Variants of a minibinder against the FAD assembly factor SdhE

The target is SdhE from unclassified Gammaproteobacteria: MEEVSETRSQTELNRLRWRSRRGMAELDVLFVPFFEEAFDALNAEMKEVYARMLDEEDPELWSWFSEQSAPNDPQYRSLVSLMLSRVRPNDS

The starting binder is: MISRAEYRRLLREYYRLMRAIRREMLEDARKEYDEETYEKIYREISRMFLWEFIEFNRELKRLQ

Modelled complex:
């Protein structure tokens, strides 16, 4: 028996990887390294939240990450905060 | 105080300006550095510009 049965298939991981690249540099610096470096450590619930967030449109995502608006969903708000915390410029 | 329309206009214009500046800096950096160093510069500049945009937006909201 394998598993941690909840291992996402490689097909689904490839889909998430491809969708993490948004084509807008400001979003790419948020999503691409997050998927490469932090996604695997998320609990299952937050992994699902991330996957759902990738289905949102770039203008909406940009509005959230640039703080022009806030998502209504508390899980999106938590994930946005986490992702922003990882890209703050190092001031030392 | 600024209106909602002026807030949106200023934010949009700032975004266009910051993107143009980033493009120029990256074009200059690509001419000067090897690919490995360029990639580090690209990521650093892109993160800085994202954060600068966020800070500008926060300041504009204080004026509303």
């Amino acid at each position: 028996m394998e598993e941690v049965s909840e291992t996402r298939s490689q097909t689904e991981l490839n889909r998430l990887r491809w969708r993490s690249r948004r084509g807008m540099a400001e979003l790419d610096v948020l999503f691409v390294p997050f998927f490469e470096e932090a996604f695997d450590a998320l609990n299952a619930e937050m992994k699902e939240v991330y996957a759902r967030m990738l289905d949102e449109e770039d203008p909406e995502l940009w509005s959230w990450f640039s703080e022009q608006s806030a998502p209504n969903d508390p899980q999106y708000r938590s994930l946005v905060s986490l992702m922003l915390s990882r890209v703050r410029p190092n001031d030392s | 105080m600024i209106s909602r329309a002026e807030y949106r206009r200023l934010l949009r214009e700032y975004y266009r300006l910051m993107r143009a500046i980033r493009r120029e800096m990256l074009e200059d950096a690509r001419k000067e550095y090897d690919e490995e160093t360029y990639e580090k510069i690209y990521r650093e500049i892109s993160r800085m510009f994202l954060w600068e945009f966020i800070e500008f937006n926060r300041e504009l909201k204080r004026l509303q």

All structures and outcomes here come from computational prediction, and none is measured in an assay.

When the binder changes serine 46 to glutamine and arginine 47 to isoleucine are introduced, the predicted complex is about as tight as before. Both positions lie in the second helix and keep their target partners, Val29 and Val87 respectively. Elsewhere, binder Tyr15 loses contact with target Met24 and Glu26. The starting design remains the parent, the best design so far, on which the next variant is built.

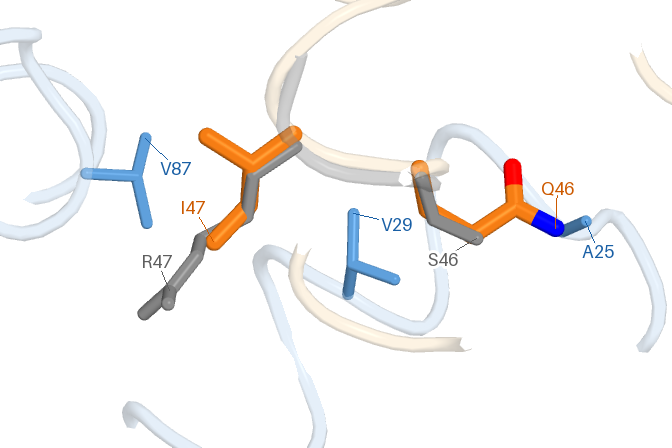
Serine 46 to glutamine and arginine 47 to isoleucine, with old side chains gray, new ones orange, and target Ala25, Val29 and Val87 blue. Here and below, any dashes link polar atoms that lie close in one sampled model; the discussion ignores those that don't recur across predictions.

In this model, arginine 22 to tyrosine with methionine 48 to leucine appears to leave the binder far worse at binding. In the parent, Arg22 of the first helix forms a salt bridge with target Glu26, while Met48 has no stable partner. The variant cannot be placed reliably, possibly because neutral tyrosine cannot replace that charge pair.

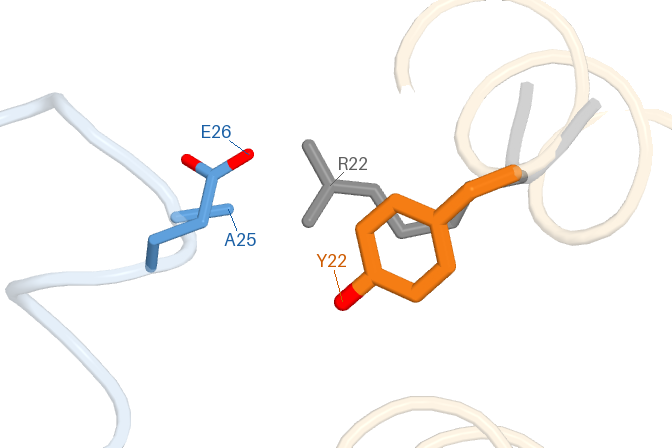
Arginine 22 to tyrosine, overlaid on the parent's pose, with target Ala25 and Glu26.

In the variant with glutamate 32 to lysine and arginine 47 to isoleucine, predicted binding is stronger than in the parent. Binder Ile47 lies against both Val29 and Val87 of the target, a good match of branched hydrocarbon side chains, and binder Arg43 gains contact with target Pro33. Position 32 stays out of the interface. Since Ile47 also appeared in the neutral first variant, it cannot take sole credit. This variant becomes the parent.

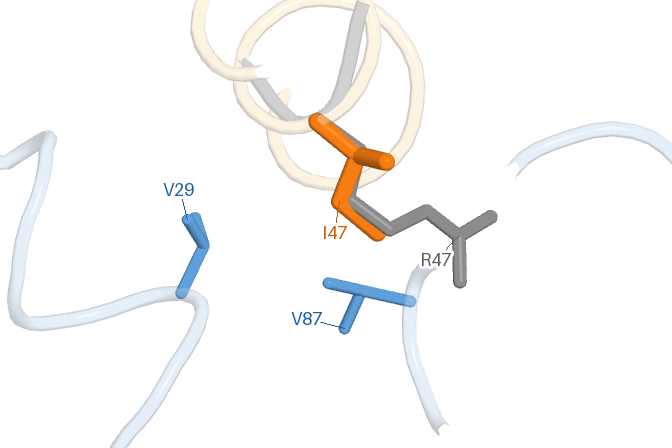
Arginine 47 to isoleucine, with target Val29 and Val87.

Carrying isoleucine 47 to alanine, leucine 50 to alanine and tryptophan 51 to phenylalanine, the binder is predicted to bind far worse than the parent. The parent's Leu50 rests on target Leu30 and Trp62, while its Trp51 covers target Leu84, Val87, Arg88 and Pro89 and hydrogen-bonds to the Val87 backbone. All three replacements are smaller, and the lost nonpolar surface may explain why no dependable binding mode emerges.

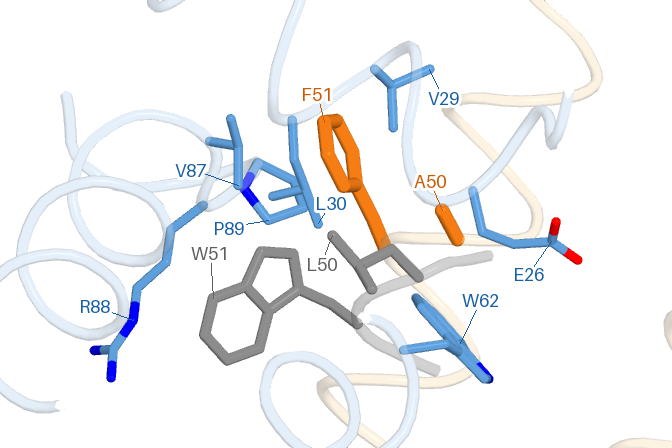
Leucine 50 to alanine and tryptophan 51 to phenylalanine, with target residues including Leu30, Trp62, Val87 and Pro89.

Judged against the parent, the variant with arginine 19 to isoleucine and isoleucine 47 to leucine has a far looser predicted hold. Binder Arg19 only grazes target Glu26 in the parent, and leucine keeps position 47 hydrophobic, yet the variant's placement is uncertain. The old contacts do not readily explain so large a loss.

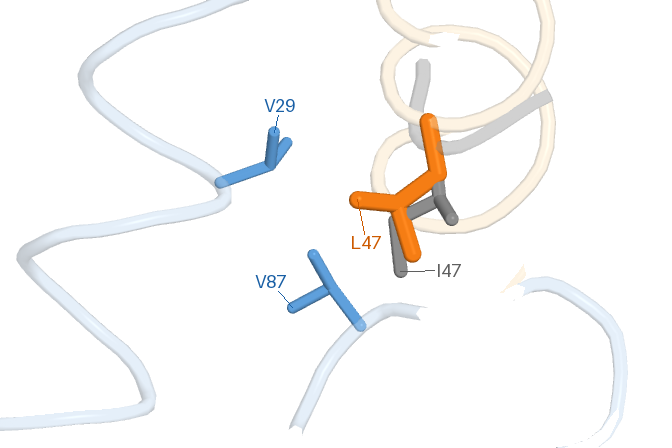
Isoleucine 47 to leucine, with target Val29 and Val87.

When leucine 11 to glutamine, tryptophan 51 to alanine and asparagine 57 to histidine are introduced, the modelled complex is much weaker. The parent's Leu11 leans on target Gln68, and its Asn57 hydrogen-bonds to the backbone of target Ser66 and Glu67. The variant has no well-defined position. Removal of the broad tryptophan ring is a plausible cause, although the other changes may contribute.

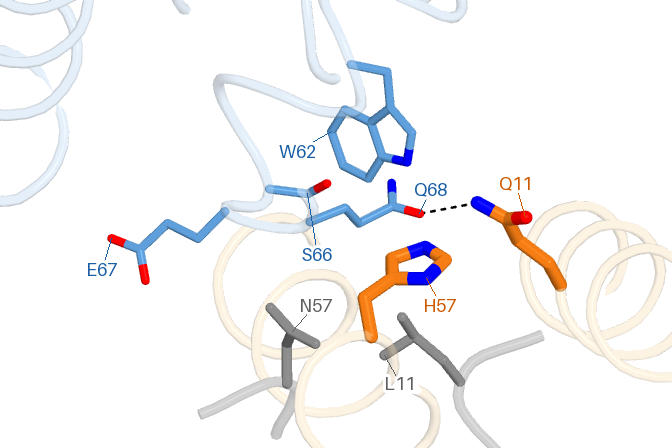
Asparagine 57 to histidine and leucine 11 to glutamine, with target Trp62, Ser66, Glu67 and Gln68.

In this model, tyrosine 7 to valine with leucine 50 to isoleucine appears to make binding worse. Binder Ile50 keeps target Leu30 and Trp62 and adds Glu26, while Val7 gives up a faint contact with target Gln68. Despite new packing elsewhere, the binder loses the Leu11 contact, an Asn57 hydrogen bond and the salt bridge from Arg43 to target Glu37, suggesting a less favorable seating.

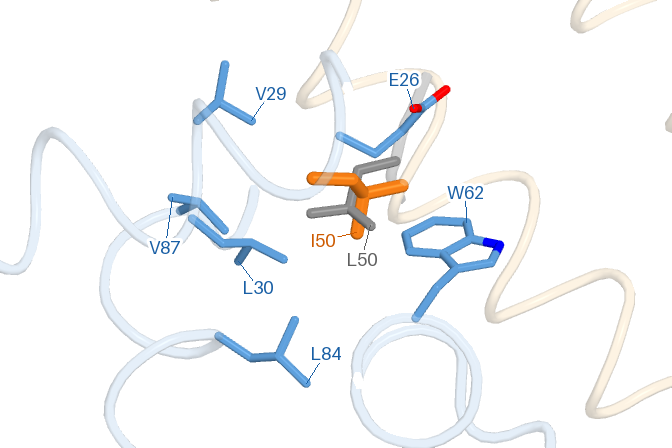
Leucine 50 to isoleucine, with target residues including Glu26, Leu30 and Trp62.

In the variant with leucine 50 to valine, asparagine 57 to threonine and arginine 58 to alanine, computed binding is far weaker than in the parent. The binder's shorter Val50 no longer reaches target Leu30, Thr57 trades backbone hydrogen bonds for contact with target Gln68, and Ala58 forfeits a salt bridge to target Glu67. Any of these losses could matter.

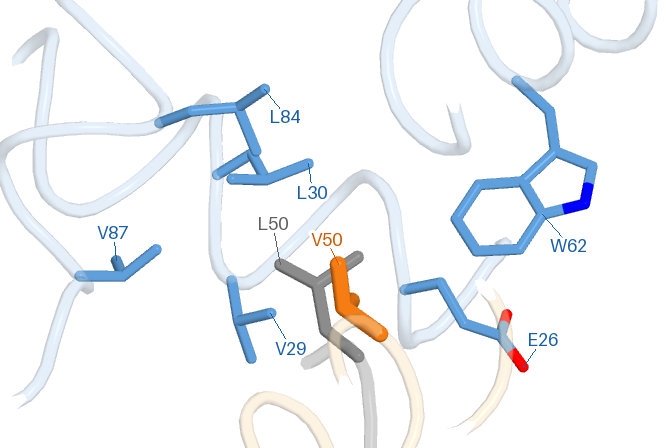
Leucine 50 to valine, with target residues including Glu26, Leu30 and Trp62.

Carrying arginine 43 to lysine and phenylalanine 53 to lysine, the binder is expected to bind worse than the parent. Its Lys43 lets go of target Pro33 and Glu37 despite keeping a positive charge. Its Lys53 retains target Trp62 and pairs with Glu26 but leaves Ser66. That salt bridge and new hydrogen bonds from binder Tyr15 apparently fail to offset the losses.

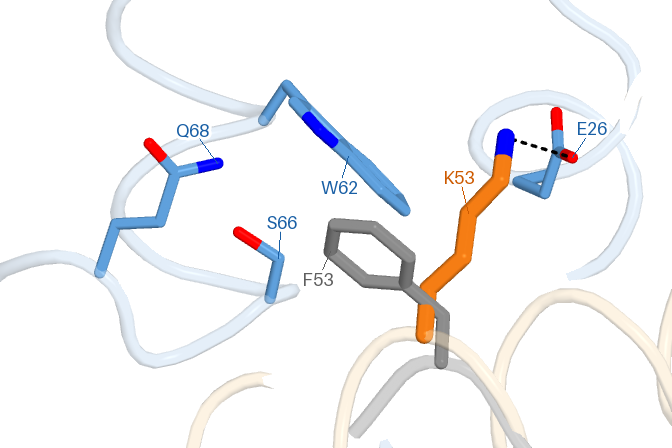
Phenylalanine 53 to lysine, with target Glu26, Trp62, Ser66 and Gln68.

Judged against the parent, the variant with leucine 11 to proline, arginine 19 to leucine and arginine 58 to glutamate has a much looser modelled hold. No trustworthy arrangement is found. Proline may disrupt the first helix, and binder Glu58 would face target Glu67 with a like charge.

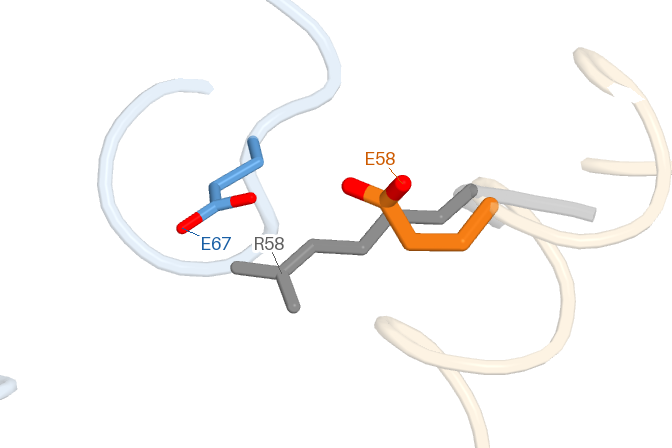
Arginine 58 to glutamate, with target Glu67.

When tyrosine 15 to leucine and serine 46 to glutamine are introduced, the predicted complex is tighter. Binder Tyr15 lies against target Glu26 and Trp62, hydrogen-bonding to the former, whereas Leu15 only brushes them. Binder Gln46 stays on target Val29, and binder Arg43 comes near the like-charged target Arg86. These contacts do not explain the gain. Both changes pass into the new parent.

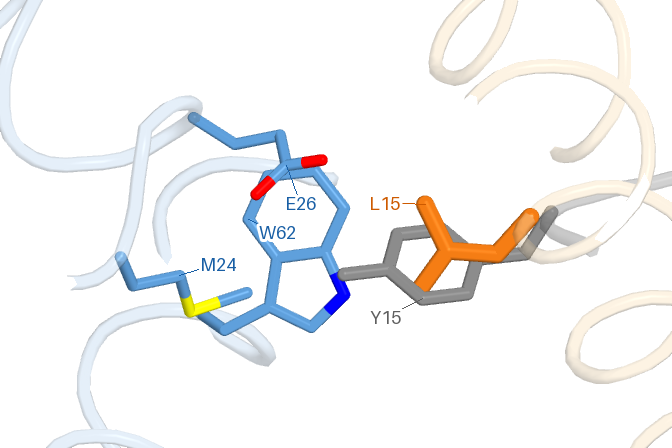
Tyrosine 15 to leucine, with target Met24, Glu26 and Trp62.

In this model, aspartate 34 to serine, glutamate 52 to lysine and glutamine 64 to leucine appear to leave the binder better at binding. Position 52 is in the second helix, the others are in loops, and none steadily touches the target before or after. A more positive net charge might suit this acidic target, though no direct contact accounts for the result. The variant becomes the parent.

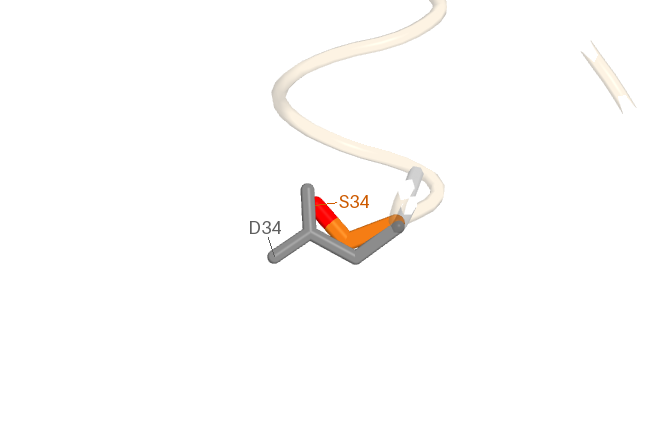
Aspartate 34 to serine, with no target residue near enough to draw.

In the variant with arginine 19 to glutamate, isoleucine 54 to valine and asparagine 57 to aspartate, predicted binding is far weaker than in the parent. By now binder Arg19 forms a salt bridge with target Glu26, while binder Ile54 and Asn57 engage target Ser66 and Glu67. The variant's position is unresolved, perhaps because its new carboxylates repel both target glutamates.

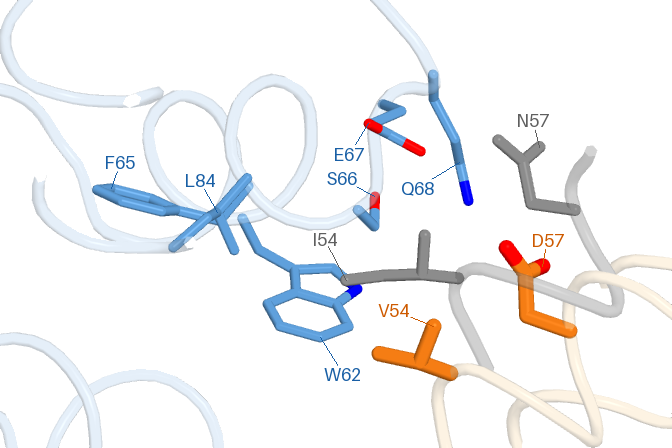
Isoleucine 54 to valine and asparagine 57 to aspartate, with target residues including Ser66, Glu67 and Gln68.

Carrying isoleucine 47 to phenylalanine and leucine 50 to phenylalanine, the binder is predicted to bind far worse than the parent. Both rings keep the old partners, and binder Phe50 also reaches target Phe65, Leu84 and Val87. Wider contact need not mean a better fit, and the rings may be too bulky here.

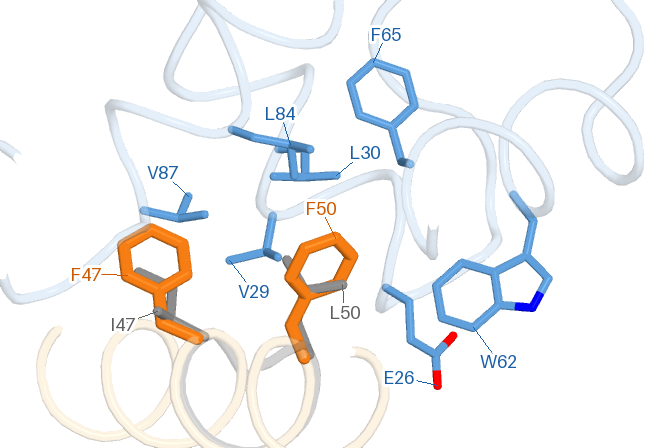
Isoleucine 47 and leucine 50 to phenylalanine, with target residues including Val29, Leu30, Trp62, Phe65 and Val87.

Judged against the parent, the variant with tyrosine 42 to proline and phenylalanine 53 to tyrosine has a far looser computed hold. Binder Tyr53 keeps target Trp62 and Ser66 and adds a hydrogen bond to Gln68, while position 42 loses only a marginal contact with target Ala25. The contacts offer little explanation, but proline may destabilize the second helix.

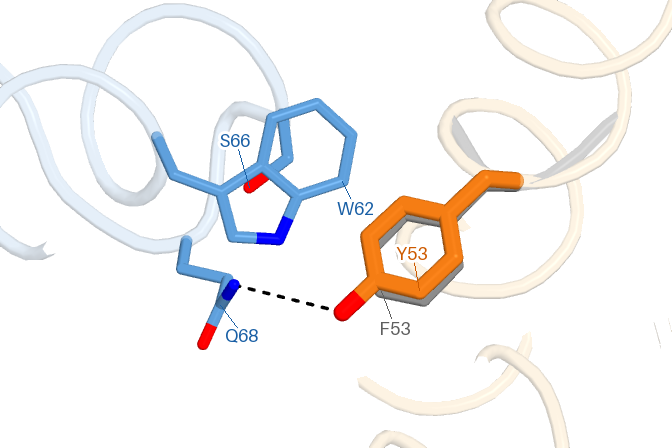
Phenylalanine 53 to tyrosine, with target Trp62, Ser66 and Gln68.

When arginine 4 to glutamate and glutamate 55 to glycine are introduced, the predicted strength of the complex is essentially unchanged. Neither helical position engages the target, which may explain the tolerance. Binder Lys61 gains a hydrogen bond to the backbone of target Gln68, but the parent is retained.

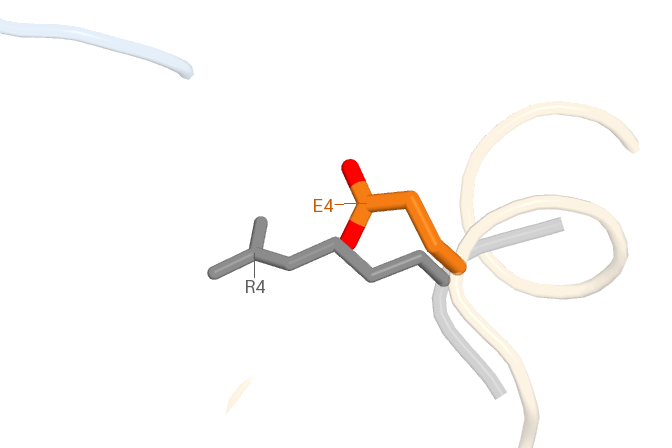
Arginine 4 to glutamate, with no target residue close enough to show.

In this model, methionine 1 to serine, glutamate 24 to lysine and glutamate 36 to lysine appear to leave binding no better or worse. None of these positions, at the amino terminus and in the two helices, has a stable target partner. Added positive charge is thus not always rewarded, and the parent stands.

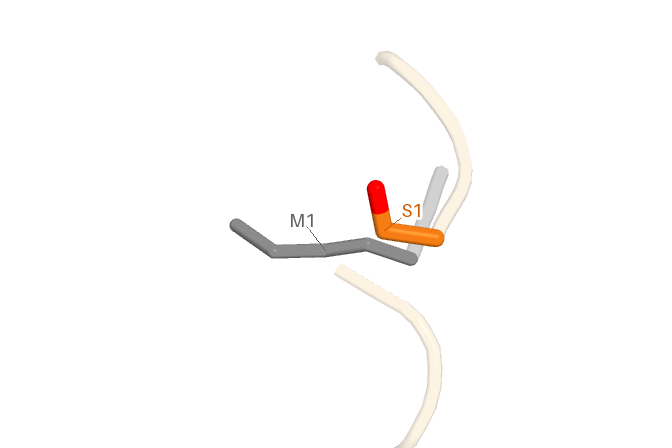
Methionine 1 to serine, with no target residue near enough to draw.

In the variant with tryptophan 51 to tyrosine and phenylalanine 53 to leucine, modelled binding is much weaker than in the parent. Binder Tyr51 stops packing against target Leu84, and its hydrogen bond moves from the backbone of Val87 to that of Leu84. Binder Leu53 still meets target Trp62 and Ser66. The smaller side chains may cover these surfaces less well.

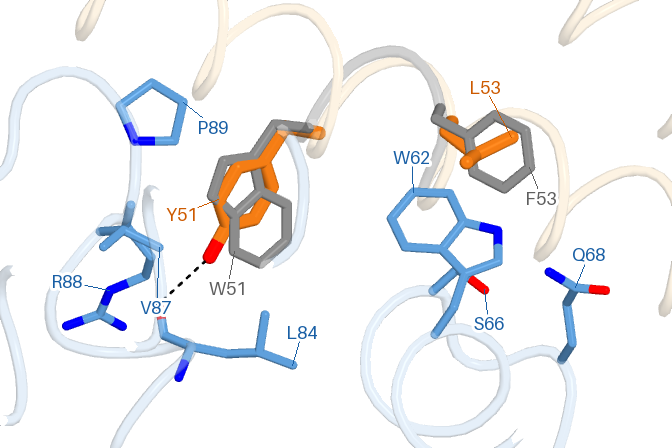
Tryptophan 51 to tyrosine and phenylalanine 53 to leucine, with target residues including Trp62, Ser66, Leu84 and Val87.

The best design is the last parent, which has acquired Leu15, Lys32, Ser34, Gln46, Ile47, Lys52 and Leu64. Its interface is confidently modelled, and it is predicted to bind far better than the start. Its sequence is: MISRAEYRRLLREYLRLMRAIRREMLEDARKKYSEETYEKIYREIQIMFLWKFIEFNRELKRLL

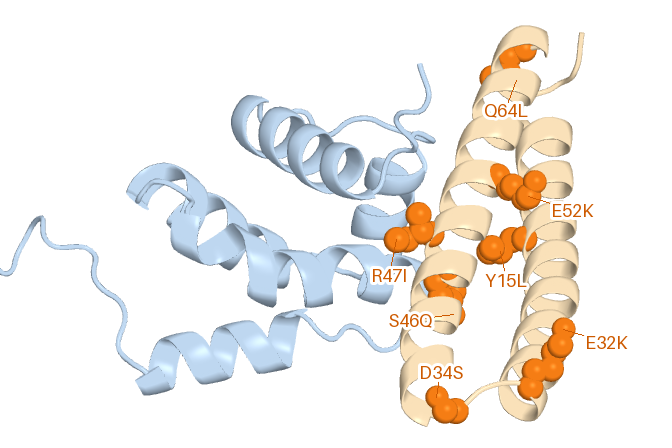
The final complex, with the target pale blue, the binder pale orange and side chains that differ from the start as orange spheres.

The predictions favor a hydrophobic face on the binder's second helix: isoleucine at 47 against target Val29 and Val87, leucine at 50 against Leu30 and Trp62, tryptophan at 51 over Leu84 and Val87 to Pro89, phenylalanine at 53 against Trp62, and isoleucine at 54 against Ser66 and Glu67. Around it they favor binder arginines at 19 and 22 for target Glu26, at 43 for Glu37 and at 58 for Glu67, with binder Asn57 and Lys61 bonding to the target's backbone and Leu11 meeting target Gln68. They disfavor resizing or reshaping the central side chains, placing acids opposite target glutamates and putting proline in either helix. Because every variant combines changes, each preference at a single position remains an inference.